The target was ester cyclase.

Target sequence: MDTAETTLTRNKDIVHAFIDALFTKGDLGAVDDYLAEDFVNHNPPFGMPGDREGMRSAGAVFREALPDWHSEPYQMIAEGDLVVEHFAAAGTQRGDLLGVPAPAQDGPDRAVTLHGINIFRVRGDRIAEQWCQLDELGVLRQLGIISSKA

Starting minibinder sequence: SSFETPAEREAYELAVREITPVLVAAREAGPVDEDALRRYARSLIDSPDADEIVEEAMPRAQERVAERRRRR

Folding the sequences together gives this model.
């Protein structure tokens, strides 16, 4: 209980470390350290490419626009070679994000929150696959692309 | 579409795919800021022709929304 349970804990640790490095610490090298060379995201958000370079670009885009971007796992569940992560990520918009400029410095800040669920498949000590369901439209609404009704 | 290169066609199809769900959501959520939607779609495209691609993608996405309505 040995080897199977130790593997589940290690897989969750790998996923947690990757998310923290890329999306909280802004370390774009995390994609080289944690993702397999043949990594695929089957549901890439915001139309981004689903390979390692797509994940690097996602990290770069969000870090540049929200320097305080951070991701917090609410729950992580592991079974077999899969890890499910239910999370929220958030930050304050300081730069252009998805075609929307940041608010004026003398006006109110815009907080941005992204909720979602990731499923990762771990192979050895690397993440090989991802599926995700993220509230992308919620982000676009927070950015004002879809106006809120009064 | 008049886009001839594979990269241009791929960008056009990406733009249509990403605009369509925003227009669908707007039916229930509230009006779309169309200029912001165009800028969003352009932000997803790495092409010197991004403005033209987005301008052609907008009506195609609107037609996809209309087609889904007719199927109900």
């Amino acid at each position: 209980m040995d080897t199977a349970e130790t593997t589940l804990t290690r897989n969750k640790d790998i996923v947690h470390a990757f998310i923290d490095a890329l999306f909280t610490k802004g370390d774009l090298g995390a994609v080289d350290d944690y993702l397999a060379e043949d990594f695929v995201n089957h549901n890439p958000p915001f139309g981004m490419p689903g390979d390692r370079e797509g994940m690097r670009s996602a990290g770069a885009v969000f870090r540049e626009a929200l320097p305080d971007w951070h991701s917090e796992p609410y729950q992580m569940i592991a079974e077999g070679d899969l890890v499910v992560e239910h999370f929220a990520a958030a930050g304050t918009q300081r730069g252009d994000l998805l075609g929307v400029p940041a608010p004026a410095q003398d006006g109110p800040d815009r907080a941005v929150t992204l909720h979602g669920i990731n499923i990762f498949r771990v192979r050895g000590d690397r993440i090989a696959e991802q599926w995700c369901q993220l509230d992308e439209l919620g982000v676009l609404r927070q950015l004002g692309i879809i106006s809120s009704k009064a | 579409s008049s886009f001839e290169t594979p990269a241009e066609r791929e960008a056009y199809e990406l733009a249509v795919r990403e605009i369509t769900p925003v227009l669908v959501a707007a039916r229930e959520a509230g009006p779309v800021d169309e200029d912001a939607l165009r800028r969003y779609a352009r932000s997803l495209i790495d092409s010197p022709d991004a403005d033209e691609i987005v301008e052609e993608a907008m009506p195609r996405a609107q037609e996809r929304v209309a087609e889904r309505r007719r199927r109900r």

All structures and binding outcomes here were predicted by computer, and none was measured.

L44Y in the binder gave far looser predicted binding than the starting design. L44, in the binder's second helix, had rested against target F46, whereas the tyrosine variant could not be placed on the target with confidence. The larger, more polar ring may have fitted this spot poorly. The starting sequence remained the working design.

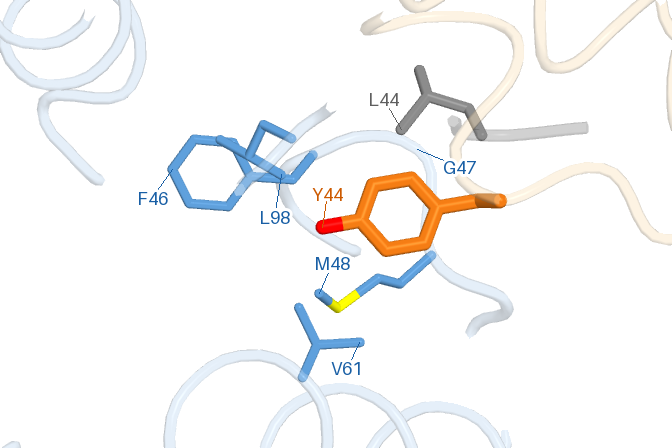
L44Y near target F46, G47, M48, V61 and L98, with the old side chain in gray, the new one in orange and target residues in blue. Only one of the repeated predictions is pictured each time, with dashes for its possible hydrogen bonds; the text goes by what most predictions agree on, which may be fewer bonds.

For D33Y, the affinity prediction was a steep decline from the working design. Binder D33, in a loop, had formed a backbone-to-backbone hydrogen bond with target I145, and the variant had no reliable bound arrangement. That bond did not involve the side chain, so the contacts alone did not explain the loss.

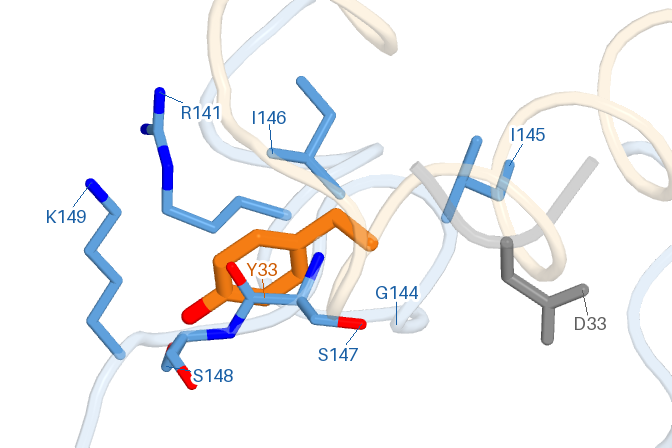
D33Y laid onto the earlier design's pose, beside target R141 and G144 through K149.

Once P31L was introduced, the design became a weaker binder in the prediction. P31, in the binder's strand, had nestled against target S147 and hydrogen-bonded to it through the main chain. Leucine kept the pairing between the backbones but lost the packing and the additional hydrogen bonding, which probably accounted for the drop.

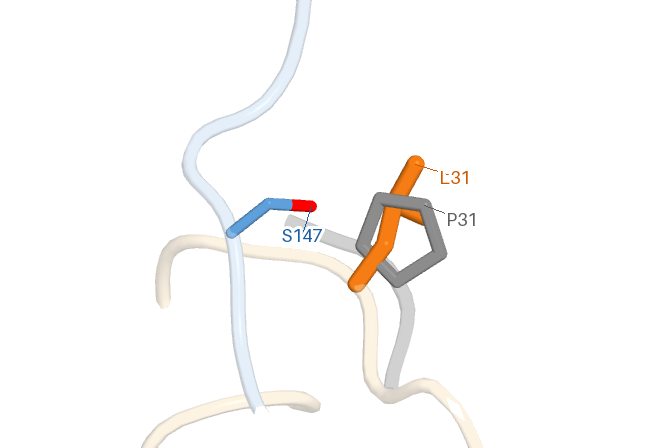
P31L beside target S147.

With D33P, the modelled interface was likely far worse than that of the working design. No dependable complex emerged. Proline lacks a backbone NH and restricts the chain's shape, either of which could have upset the binder loop's hydrogen bond to target I145, although tyrosine had fared badly without these features.

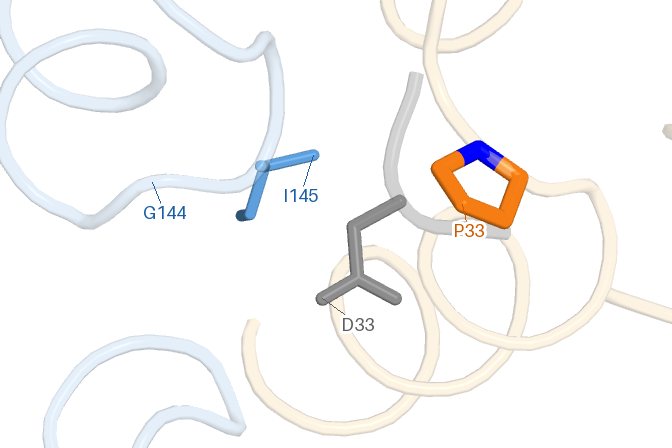
D33P laid onto the earlier design's pose, near target G144 and I145.

Predicted binding under V22Y was severely impaired. V22, in the binder's first helix, had made a hydrophobic contact with target I146, and with tyrosine the binder's placement became uncertain. The site seemed to suit a compact nonpolar side chain better than a long aromatic one.

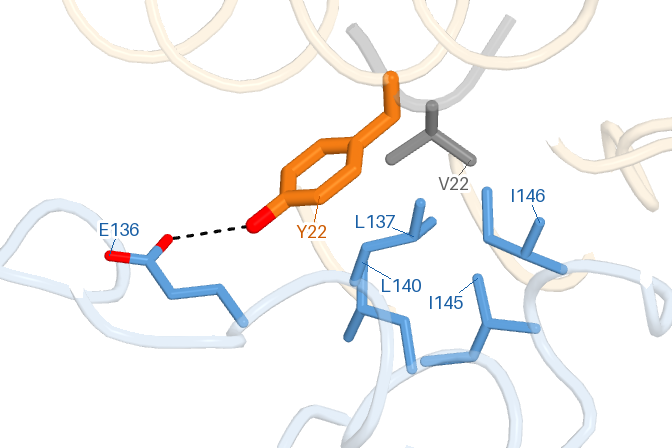
V22Y with target E136, L137, L140, I145 and I146.

The R39H swap compromised predicted affinity. From the binder's second helix, R39 had lain against target G99 and hydrogen-bonded to its backbone. Histidine still touched G99 but made no such bond, perhaps because it lacked arginine's reach and flexibility.

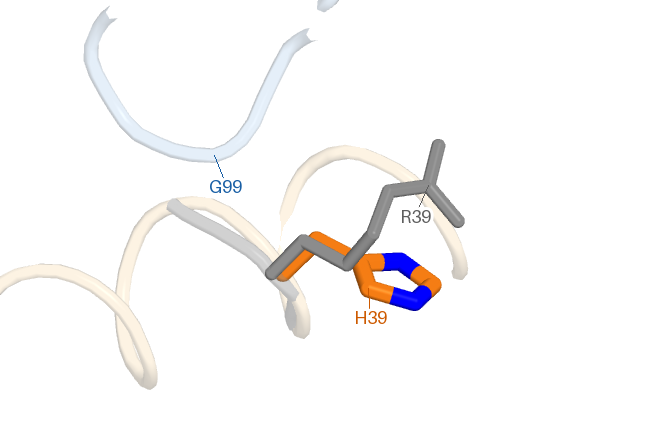
R39H beside target G99.

P31E, compared with the working design, produced tighter predicted binding. Glutamate kept the binder strand's backbone pairing with target S147, gave up proline's other contacts there and lay against target K149. Leucine had lost the same contacts without gaining a partner, so an acidic side chain near the positive lysine plausibly made the difference, though no salt bridge was seen. P31E was carried forward into the working design.

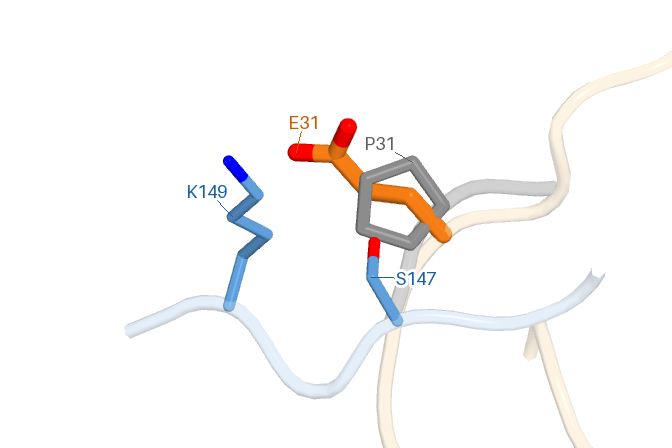
P31E with target S147 and K149.

For L44Y, now made alongside E31, the affinity prediction was a sharp fall from the working design. Tyrosine kept leucine's contact with target F46 and also reached target G47, while binder V32 gained a contact with target I145. These additions did not explain the decline, but they showed that touching more of the target need not mean fitting it better.

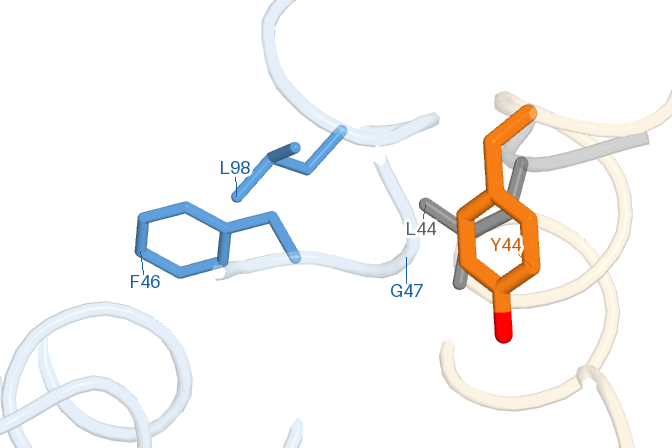
L44Y with target F46, G47 and L98.

With D33L in place, the design was predicted to be a much weaker binder. The loop's backbone bond to target I145 could no longer be assessed, because the variant had no trustworthy docked position. Aromatic, cyclic and aliphatic replacements had now all done badly, suggesting that aspartate helped to shape the binder's own loop.

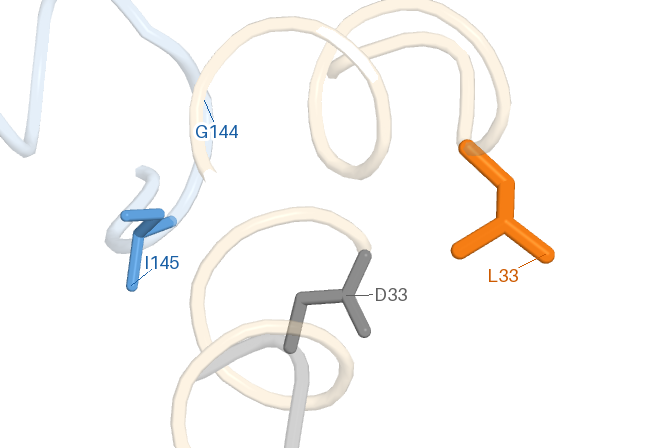
D33L laid onto the earlier design's pose, near target G144 and I145.

The computed interface for E18D was likely worse than that of the working design. E18, in the binder's first helix, had pressed against target G47 while sitting near the similarly charged target E136. The shorter aspartate only grazed G47, and binder L14 lost its contact with that glycine too. Looser packing may have been the cost.

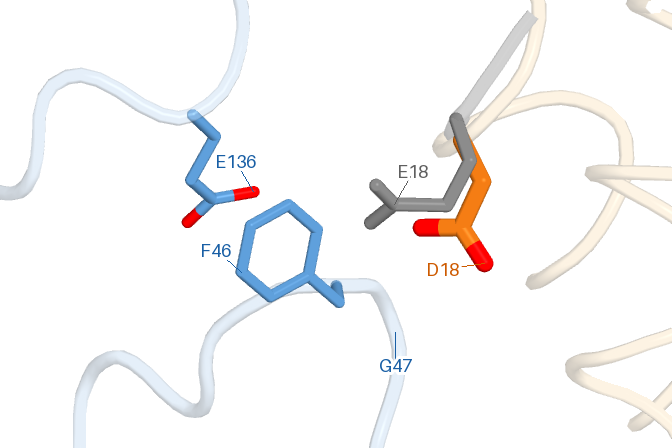
E18D with target F46, G47 and E136.

Modelled binding under A36G was roughly preserved. A36, in the binder's second helix, had set its methyl group against target I145, which glycine scarcely reached. That small contact apparently mattered little, and the swap was not kept.

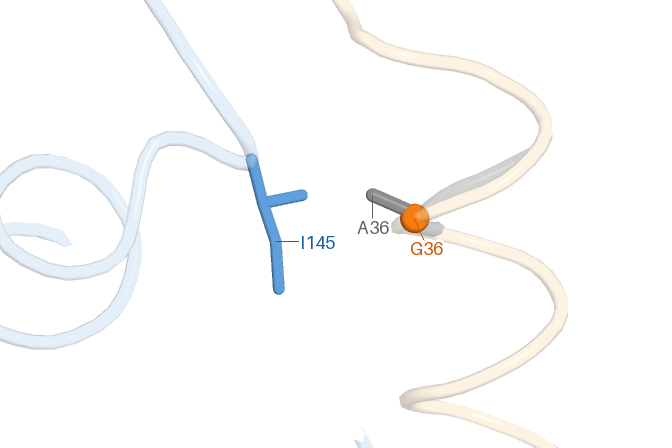
A36G beside target I145.

The E18N swap left predicted affinity about where it was. Asparagine held no consistent target contact, so both the packing at target G47 and the charge clash with target E136 disappeared. Binder L14 and V22 came away from target G47 and I146, respectively, while binder A29 met target L137 and made a backbone hydrogen bond to target R141. The gains may have offset the losses, and the working design kept E18.

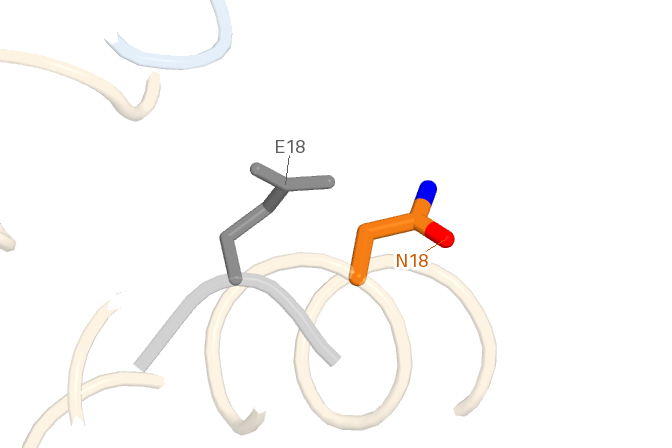
E18N with the old binder laid onto the new pose and no target residue close enough to be drawn.

R39T gave looser predicted binding than the working design. In this background, binder R39 had simply leaned on target G99 without a hydrogen bond, and threonine did the same. The contacts therefore left the decline unexplained, although both shorter replacements had now fallen behind arginine.

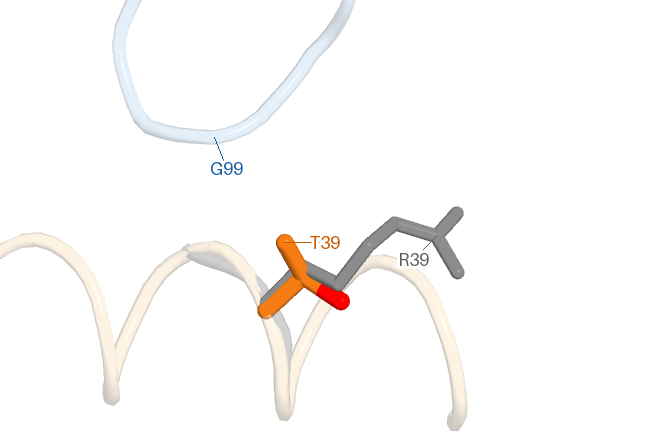
R39T beside target G99.

For A29D, the affinity prediction was an improvement over the working design. A29, in a binder loop, had only brushed target S147, S148 and K149. Aspartate formed a salt bridge with target R141, and giving this lightly used position an oppositely charged partner probably produced the gain. A29D joined P31E in the working design.

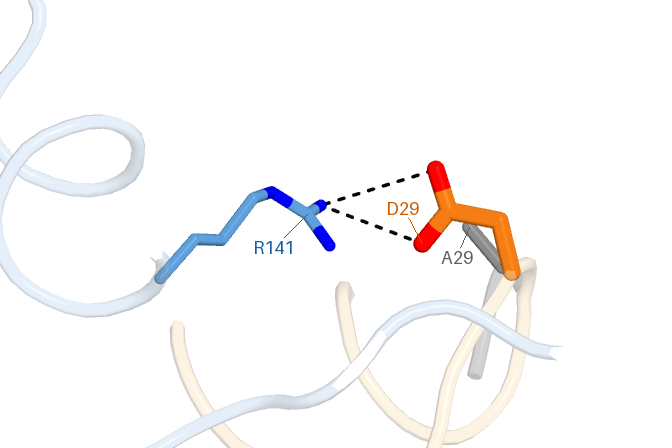
A29D beside target R141.

Once L44Y was added to the design carrying D29 and E31, it became a far weaker predicted binder. Tyrosine again touched target F46 and G47, where leucine had touched F46 alone. The contacts offered no clear cause, but the same result in three backgrounds pointed to a poor fit of the ring itself.

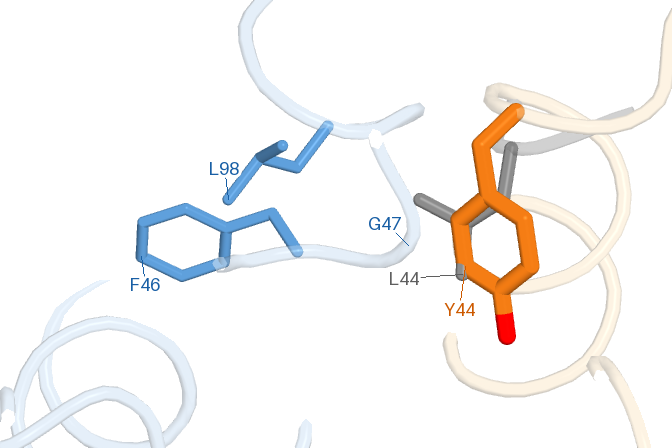
L44Y near target F46, G47 and L98.

The modelled interface for L37D was likely much worse than that of the working design. L37, in the binder's second helix, had packed against target I145, and the variant found no convincing position on the target. A short, charged side chain was presumably a poor partner for isoleucine and may also have destabilized the helix.

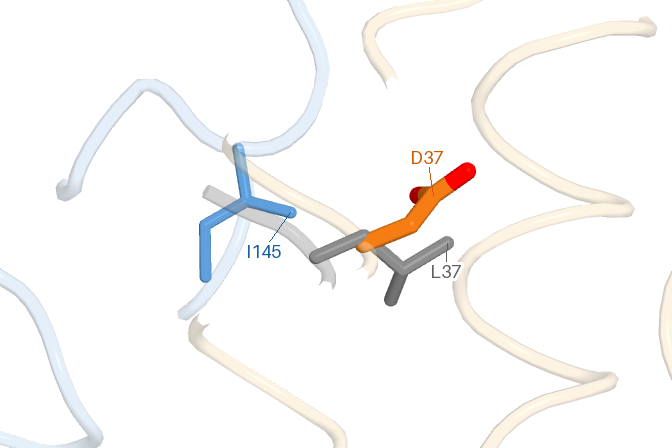
L37D laid onto the earlier design's pose, beside target I145.

Under L44R, predicted binding was essentially maintained. Arginine kept leucine's contact with target F46, hydrogen-bonded to that residue's backbone and reached target L98. Binder E18 also gained a hydrogen bond to the backbone of target G47, and binder D33 settled against target I145. Arginine's flexible hydrocarbon stem may have stood in for leucine as a rigid tyrosine could not. With no clear gain, the working design kept L44.

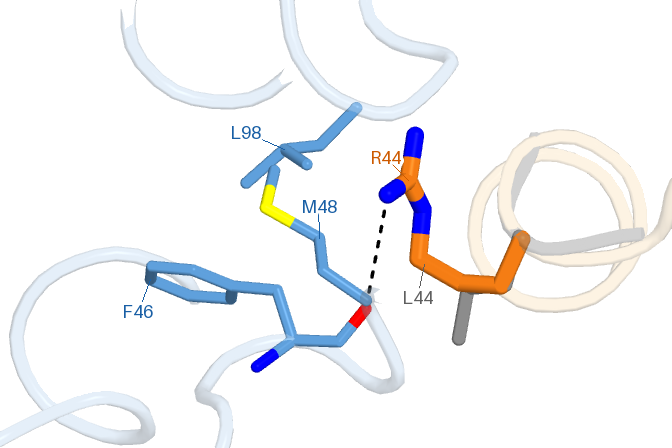
L44R with target F46, M48 and L98.

The V22Y swap, now made alongside D29 and E31, badly compromised predicted affinity. Where valine had touched only target I146, tyrosine also met target L137 and L140 and hydrogen-bonded to target E136. Binder V32 gained a contact with target I146 as well. These contacts did not account for the loss, though accommodating the ring may have strained the fit.

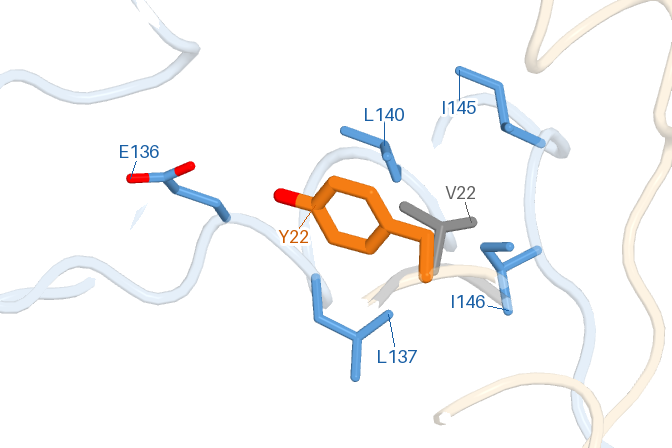
V22Y near target E136, L137, L140, I145 and I146.

Y40Q produced far looser predicted binding than the working design. From the binder's second helix, Y40 had spanned target F46, L98, L140 and I145, a hydrophobic patch assembled from distant parts of the chain. The glutamine variant could not be reliably positioned, probably because a smaller, polar amide could not cover that patch as the ring had.

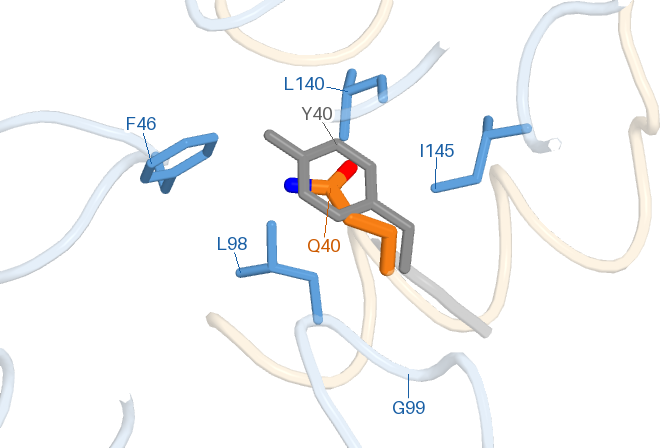
Y40Q with target F46, L98, G99, L140 and I145.

The best design overall was A29D/P31E. It had a confidently modelled interface and was predicted to bind far better than the starting design.

Final sequence: SSFETPAEREAYELAVREITPVLVAAREDGEVDEDALRRYARSLIDSPDADEIVEEAMPRAQERVAERRRRR

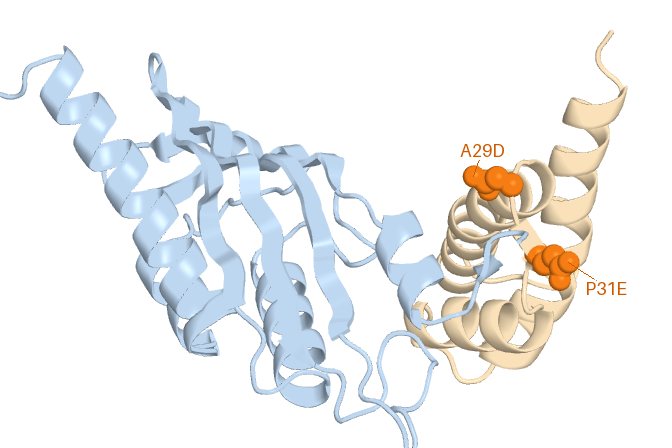
The whole final complex, with the target in pale blue, the binder in pale orange and the side chains changed by A29D/P31E as orange spheres.

Against this target, the predictions favored a hydrophobic center with acidic residues beside it. At the center, the binder's aromatic Y40 covered target F46, L98, L140 and I145, supported by nonpolar L37 against target I145 and compact V22 against target I146. Binder position 44 accepted leucine or flexible arginine against target F46, and position 36 tolerated alanine or glycine. Both gains came from acidic side chains: binder D29 paired with target R141, and binder E31 kept the backbone pairing with target S147. The contact between E31 and target K149 did not persist in the final model, so the reason for that gain was less certain.

The predictions also favored keeping binder D33, whose backbone bonded to target I145, and the long R39 beside target G99. At binder position 18, glutamate and asparagine did about equally well. The swaps to avoid most were tyrosine at binder positions 22 or 44, aspartate at 37, glutamine at 40, and tyrosine, proline or leucine at 33. Aspartate at 18, leucine at 31 and shorter side chains at 39 carried smaller but clear predicted costs. Extra contacts from a bulkier side chain were not in themselves a sign of better predicted binding.